Shaping a nanobody against a DUF2188 domain-containing protein

An aspartate projects from the helix of our target, a DUF2188 domain-containing protein, into the site where the starting nanobody sits. Beside it lies a small nonpolar patch that runs from the helix onto a neighboring strand.

The target sequence is: MTNKRVVQQRDDGDWEVRKPGSDRASSVTPTQAEGIDRARDILANDGGGELQVRGKNGQIRAQDTIAPGNDPRSSKG

The starting nanobody is: EVQLVESGGGLVQAGGSLRLFCAASGFTFSDYNMAWLRQAPGKRREWVAMILSSGSPLYADSVKDRFTISRDNAKNTVSLQMNSLKPEDTAIYFCAASKGDPKFDAEEYKHWGQGTQVTVSS

Here is the predicted structure of the unmutated complex.
Amino acid sequence: MTNKRVVQQRDDGDWEVRKPGSDRASSVTPTQAEGIDRARDILANDGGGELQVRGKNGQIRAQDTIAPGNDPRSSKG
Amino acid sequence: EVQLVESGGGLVQAGGSLRLFCAASGFTFSDYNMAWLRQAPGKRREWVAMILSSGSPLYADSVKDRFTISRDNAKNTVSLQMNSLKPEDTAIYFCAASKGDPKFDAEEYKHWGQGTQVTVSS
């Protein structure tokens, strides 16, 4: 099974990171950008996998493949 | 004033590669998300790839695994490596910048360059 996290907007306007099929969000963040970065960290620590980003209307807008281990973006200024 | 200058476009055969560059000035580059959008003949300008200020890359489904976006905050540049090019990738490619959450719709951007033409022949 491909490890996957979806970043999508909640009804209250916050953003969530969710594993498909899970009853609970893996994380909730106030902005989409924070949700994306959190999802990447979760995926990297959970053996790598697929990031899917949905827009406010629920449409898939973006994707990326995350390698396992430390996320190389952590040192960017 | 914000300036974005694209380069690296050209004519390439299907299956080939190109690397686009965007030089940015007039703003604090490291604080901005940088994006590539493209406009094919007769079509709307569509988002292709983005790299967040955090360094997180994002891709449209149509280019995932073929295109790689990167940024160099020391040189104020963003680049797009395009591999395995297809005729449907033919378009004018525009560099754009935004702050905050990612912008996936062309209507949300206020500043972009003049564009660089990429033509992929079969």
């Amino acid at each position: 099974m491909t490890n996957k996290r979806v970043v999508q907007q909640r009804d209250d306007g916050d953003w969530e990171v969710r594993k498909p099929g899970s009853d609970r969000a893996s994380s909730v963040t106030p902005t989409q950008a924070e949700g994306i970065d959190r999802a990447r960290d979760i995926l990297a620590n959970d053996g790598g996998g697929e990031l899917q980003v949905r827009g406010k209307n629920g449409q898939i807008r973006a994707q990326d493949t995350i390698a396992p281990g430390n996320d190389p973006r952590s040192s960017k200024g | 004033e914000v300036q974005l200058v694209e380069s690296g476009g050209g004519l390439v055969q299907a299956g080939g590669s190109l690397r686009l560059f965007c030089a940015a000035s007039g703003f604090t580059f490291s604080d901005y998300n940088m994006a590539w959008l493209r406009q094919a003949p007769g079509k709307r300008r569509e988002w292709v790839a983005m790299i967040l200020s955090s360094g997180s890359p994002l891709y449209a489904d149509s280019v995932k695994d073929r295109f790689t976006i990167s940024r160099d905050n020391a040189k104020n540049t963003v680049s797009l490596q395009m591999n395995s090019l297809k005729p449907e990738d033919t378009a004018i490619y525009f560099c754009a910048a935004s702050k905050g959450d990612p912008k996936f719709d062309a209507e949300e951007y206020k500043h972009w360059g003049q564009g660089t033409q990429v033509t992929v022949s079969s």

All structures here are computed rather than measured, so read every effect on binding as a prediction. Residues are numbered sequentially along each chain, not by an antibody scheme.

In the starting model that aspartate, target Asp37, accepts hydrogen bonds from Ser54 and Ser56 in the binder's CDR2 loop. The binder's Trp47, Leu52, Leu58 and Pro102 cover the patch formed by target Ala33, Ile36 and Ala62. From CDR3, Asp101 meets the start of the target helix, Phe104 rests against the strands, and Asp105 pairs with target Arg61. Framework Lys64 adds a salt bridge to target Glu50. Each mutant is built on the running best and compared with it, beginning with this design, and every substitution is in the binder.

Phe104→Leu, in CDR3, is strongly disfavored by the calculation. The phenylalanine lies against target Val53, Arg61 and Ala62, and its backbone hydrogen-bonds to Arg61. With leucine, the nanobody has no reliable placement on the target, so there are no new contacts to inspect. Leucine is still hydrophobic but is smaller and branched, which suggests that the size or flat face of the ring matters here.

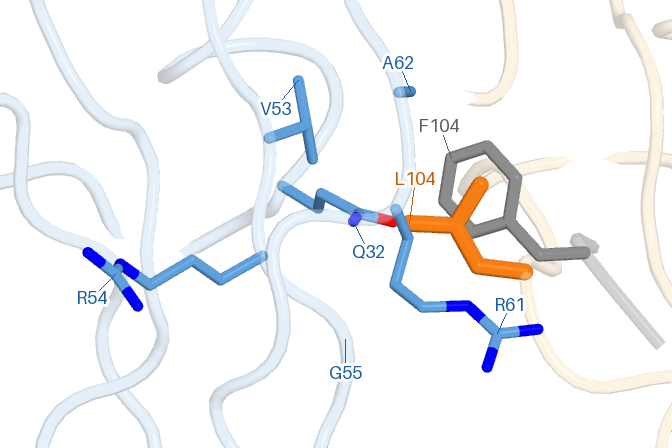
Phe104→Leu is shown with the old side chain in gray, the new one in orange, and target residues including Val53, Arg61 and Ala62 in blue. Each close-up shows one of several predicted models, with close polar atoms joined by dashes; the discussion ignores those that don't recur across predictions.

Tyr59→Lys, in CDR2, is predicted to be harmless but brings no gain, and it is not kept. The tyrosine pairs its backbone with that of target Gln63 and leans on target Asp64. Lysine only grazes target Ala62, Gln63 and Asp64, and binder Phe104 also loses touch with target Val53. The contacts do not explain why this thinner interface fares about as well.

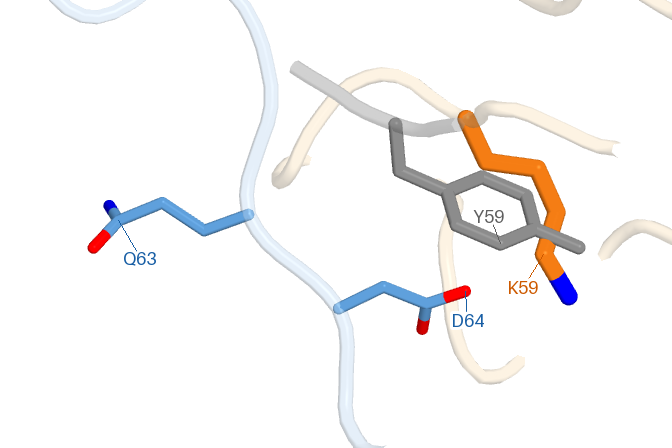
Tyr59→Lys appears beside target Gln63 and Asp64.

The calculation is indifferent to Gly100→Asp in CDR3, so glycine stays. Both residues make only glancing contact with target Ala33. The position seems to lie at the rim of the interface, where an added charged side chain can remain in water.

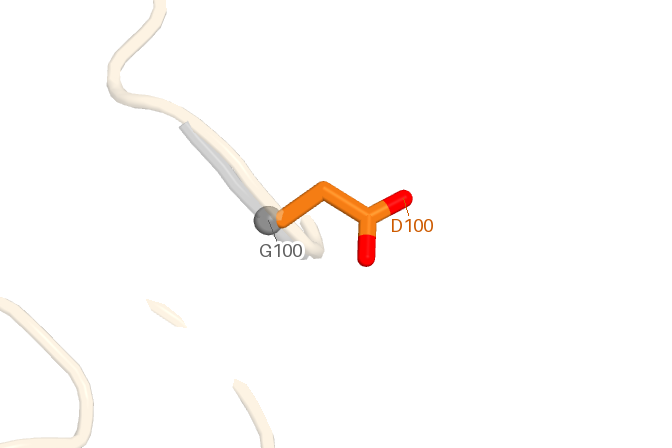
Gly100→Asp is shown with no target residue near enough to draw.

Ser54→Asn + Pro57→Asp, both in CDR2, is predicted to be very harmful. Beforehand, the serine hydrogen-bonds to target Asp37 and the proline rests on target Arg40; afterward, the complex cannot be modeled with confidence. One substitution enlarges a small polar group, while the other frees the backbone and adds a charge. This mutant alone cannot divide the blame.

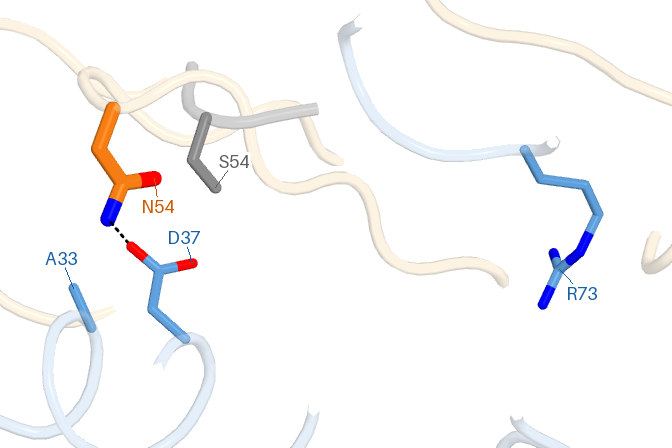
The Ser54→Asn substitution of this pair is drawn with target Ala33, Asp37 and Arg73.

Ser54→Asn on its own is disfavored, though less severely than the pair. Asparagine still hydrogen-bonds to target Asp37, so the contacts do not account for the loss; perhaps the larger amide fits less comfortably than a hydroxyl. The comparison also suggests that Pro57→Asp adds harm, at least alongside Asn54.

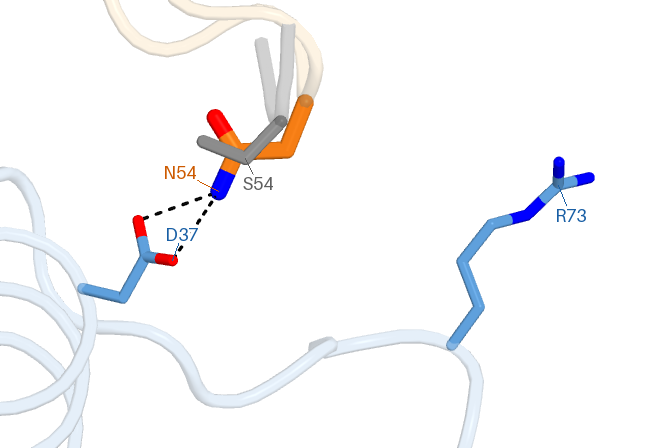
Ser54→Asn is seen next to target Asp37 and Arg73.

With Ser56→Glu, also in CDR2, the predicted harm is large. The serine donates a hydrogen bond to target Asp37, whereas the mutant finds no dependable binding geometry. A charged glutamate cannot donate that bond and would bring one carboxylate close to another, so repulsion is a likely cause.

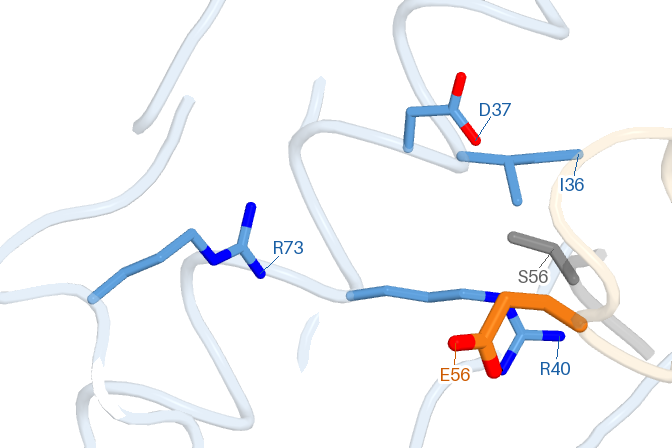
Ser56→Glu is shown among target Ile36, Asp37, Arg40 and Arg73.

Asp101→Asn, in CDR3, is heavily disfavored. The aspartate lies against target Gln32 and hydrogen-bonds to the backbone of Gln32 and Ala33, but the asparagine mutant yields no trustworthy complex. The first turn of a helix exposes backbone NH groups and carries a partial positive charge, which suits a carboxylate. Since asparagine has nearly the same shape, we infer that the charged group is what counts.

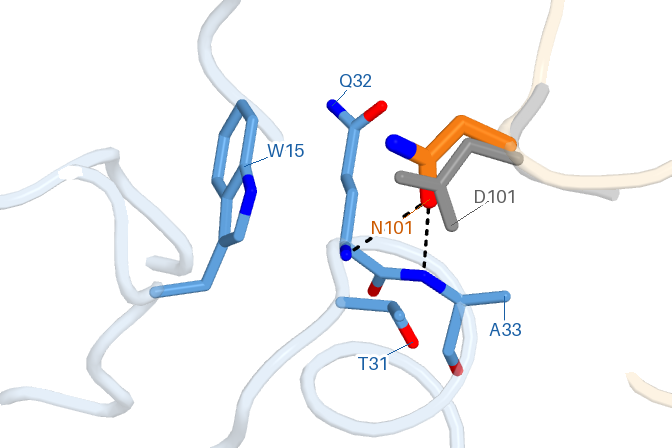
Asp101→Asn is drawn with target Trp15, Thr31, Gln32 and Ala33.

Gly55→Arg + Phe104→Tyr, spanning CDR2 and CDR3, is favored by the calculation, and both substitutions enter the running best. Position 55 has no persistent target contact as either glycine or arginine. At 104, tyrosine keeps the packing and the backbone hydrogen bond with target Arg61, and in this model it trades contact with target Val53 and Ala62 for packing and a hydrogen bond with target Gln32. A ring that gains a polar partner is an appealing explanation. However, neither substitution is tested alone, and the arginine could act through loop shape or overall charge.

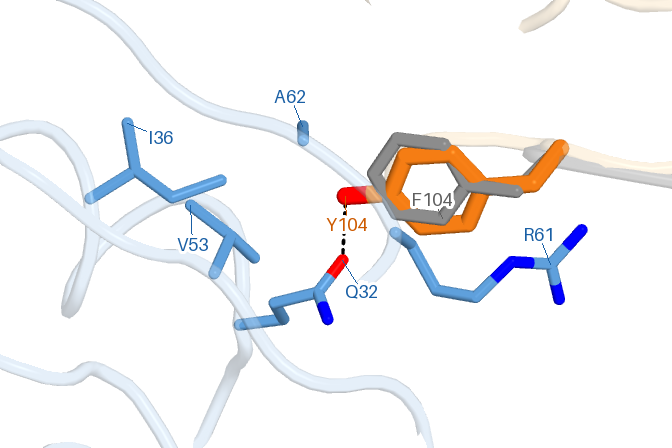
The Phe104→Tyr substitution is shown with target Gln32, Ile36, Val53, Arg61 and Ala62.

Ser54→Glu is predicted to do severe harm to this new running best. The hydroxyl that bonds to target Asp37 is removed, and the nanobody's position becomes uncertain. Taken with the asparagine mutant, this suggests that extra bulk at 54 is costly, and that bulk with a negative charge facing Asp37 is much more so.

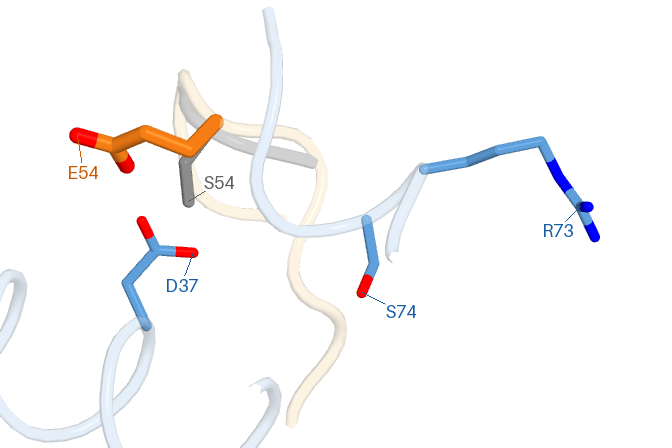
Ser54→Glu appears near target Asp37, Arg73 and Ser74.

Tyr104→His is sharply disfavored. Tyrosine packs against and hydrogen-bonds with target Gln32 and Arg61, while histidine gives no credible bound arrangement. Histidine is aromatic and can form hydrogen bonds, so those properties seem insufficient. Its smaller, more polar ring probably covers this surface poorly.

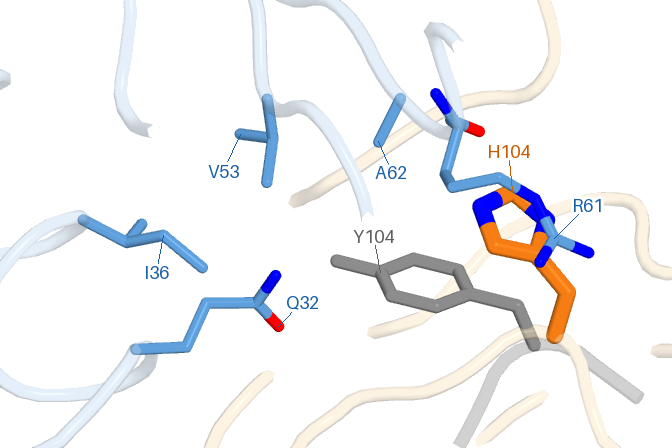
Tyr104→His is laid onto the earlier design's pose, with target Gln32, Ile36, Val53, Arg61 and Ala62.

Pro57→Thr, in CDR2, is predicted to be helpful and is carried forward. Proline simply rests against target Arg40. Threonine hydrogen-bonds to that arginine through both backbone and side chain, and also to target Asp64. Its neutral hydroxyl can donate and accept, which plausibly suits a spot between opposite charges. The aspartate tried here earlier, together with Asn54, may instead have been repelled by Asp64.

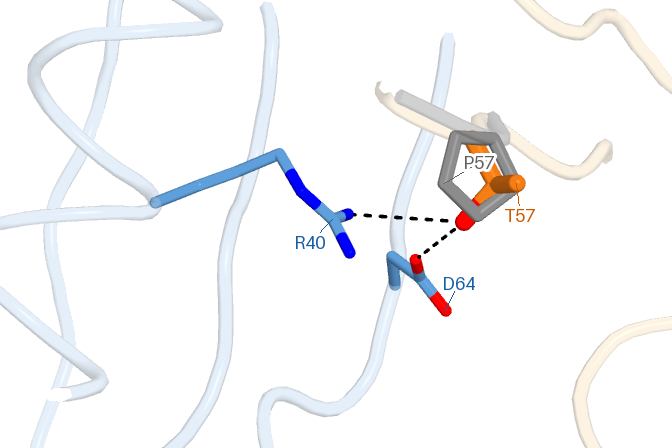
Pro57→Thr is shown with target Arg40 and Asp64.

For Ser56→Gly + Tyr104→Asp, the prediction is a large loss. In the running best, Ser56 hydrogen-bonds to target Asp37 and Arg73, while Tyr104 bonds to target Gln32 and lies against Gln32, Arg61 and Ala62. The mutant removes both the serine hydroxyl and the ring, and it settles into no convincing complex. Either loss could be responsible.

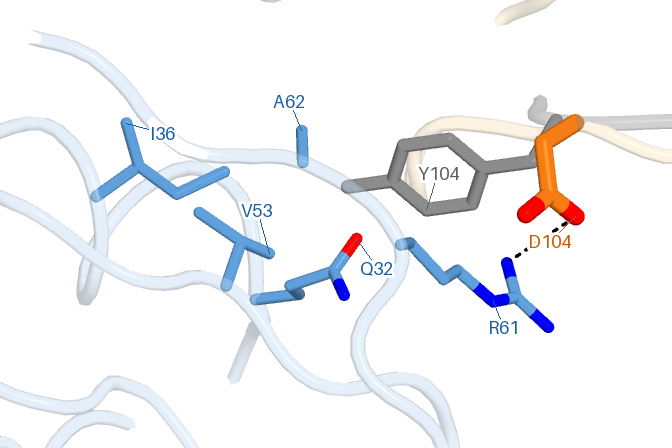
The Tyr104→Asp substitution is drawn among target residues including Gln32, Arg61 and Ala62.

Tyr104→Gln is strongly disfavored by the calculation. The tyrosine's contacts with target Gln32, Arg61 and Ala62 give way to a model too uncertain to interpret. Glutamine offers hydrogen bonding without a broad nonpolar face. Together with leucine and histidine, it points to a preference for a six-membered aromatic ring.

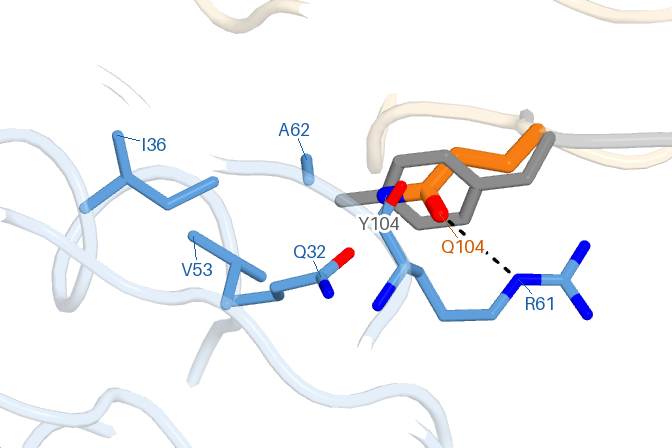
Tyr104→Gln is seen against target Gln32, Ile36, Val53, Arg61 and Ala62.

Ser56→Leu + Tyr104→Phe comes out as very harmful in the prediction. It removes the hydroxyl at 56 that bonds to target Asp37 and Arg73 and the one at 104 that bonds to target Gln32, leaving no well-defined binding mode. Because the starting design accommodates phenylalanine, suspicion falls on leucine, a bulky nonpolar group placed beside charged residues. That remains an inference, since Ser56→Leu is not tested alone.

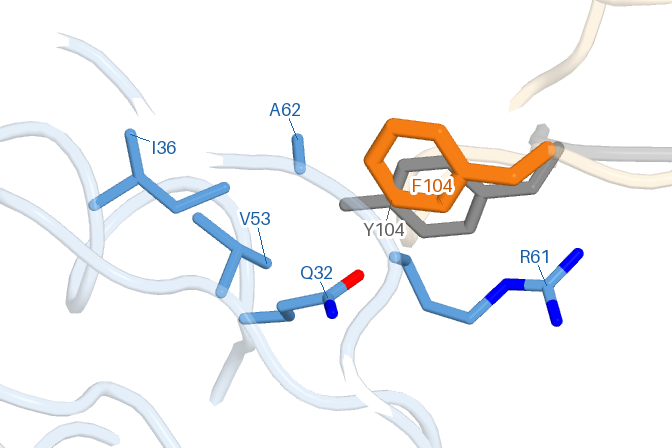
The Tyr104→Phe substitution appears with target residues including Gln32, Val53 and Arg61.

Leu52→Met, in CDR2, is favored and joins the running best. Both side chains lie on target Ala33 and Ile36, and elsewhere binder Asp101 loses a contact with target Thr31, so the contacts offer no clear reason for the gain. The unbranched, flexible methionine may simply conform better to the nonpolar face of the helix.

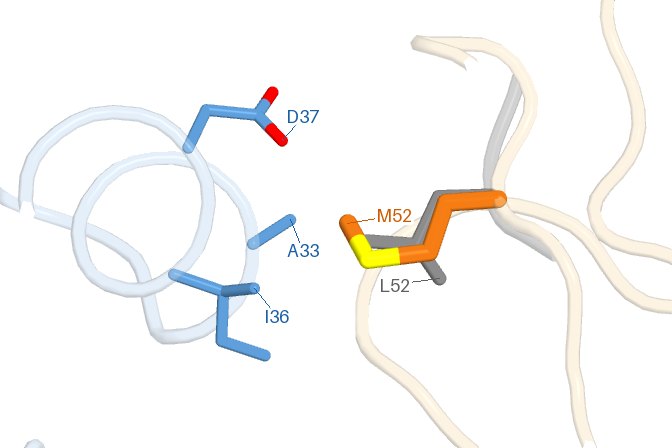
Leu52→Met is shown beside target Ala33, Ile36 and Asp37.

Asp101→Ser is predicted to be highly harmful. The aspartate still caps the backbone of target Gln32 and Ala33 in the running best, whereas the serine mutant cannot be placed reliably. Serine and asparagine can both accept hydrogen bonds, yet neither stands in for aspartate, which strengthens the case for a negative charge at this end of the helix.

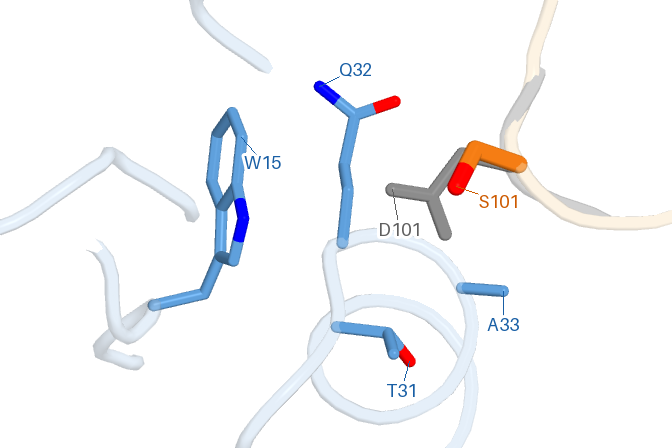
Asp101→Ser is laid onto the earlier design's pose, with target Trp15, Thr31, Gln32 and Ala33.

The best design overall carries Leu52→Met + Gly55→Arg + Pro57→Thr + Phe104→Tyr. The calculation favors it over the start by a wide margin, and its interface is modeled with confidence.

Its sequence is: EVQLVESGGGLVQAGGSLRLFCAASGFTFSDYNMAWLRQAPGKRREWVAMIMSSRSTLYADSVKDRFTISRDNAKNTVSLQMNSLKPEDTAIYFCAASKGDPKYDAEEYKHWGQGTQVTVSS

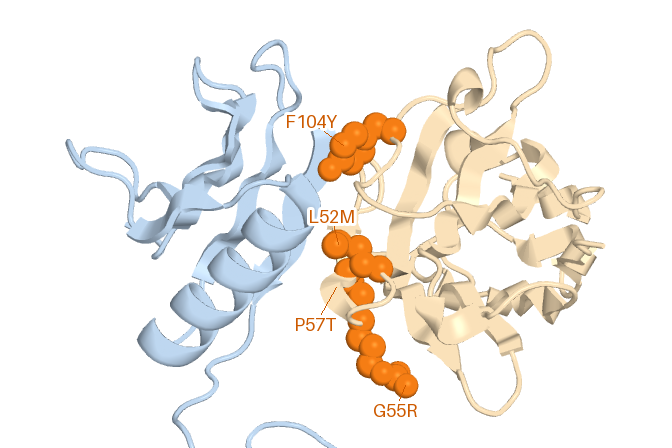
The whole final complex is shown with the target in pale blue, the binder in pale orange, and the side chains that differ from the start as orange spheres.

Against this target, the predictions favor a binder that grips the helix with well-matched polar groups. That means aspartate at binder position 101 for the backbone of target Gln32 and Ala33, and small hydroxyl side chains at 54 and 56 for target Asp37. Threonine is preferred at 57, between target Arg40 and Asp64. Position 104 calls for a six-membered aromatic ring against target Arg61, with tyrosine favored in the company of binder Arg55. At 52, methionine is preferred to leucine over target Ala33 and Ile36.

The binder's Trp47, Leu58 and Pro102 complete the modeled nonpolar contact, and Lys64 and Asp105 supply salt bridges, although no mutant tests these residues. Positions 59 and 100 each tolerate the one substitution tried. The predictions argue against bulky or acidic side chains facing target Asp37, a neutral residue at binder position 101, and a smaller or nonaromatic replacement for the ring at 104.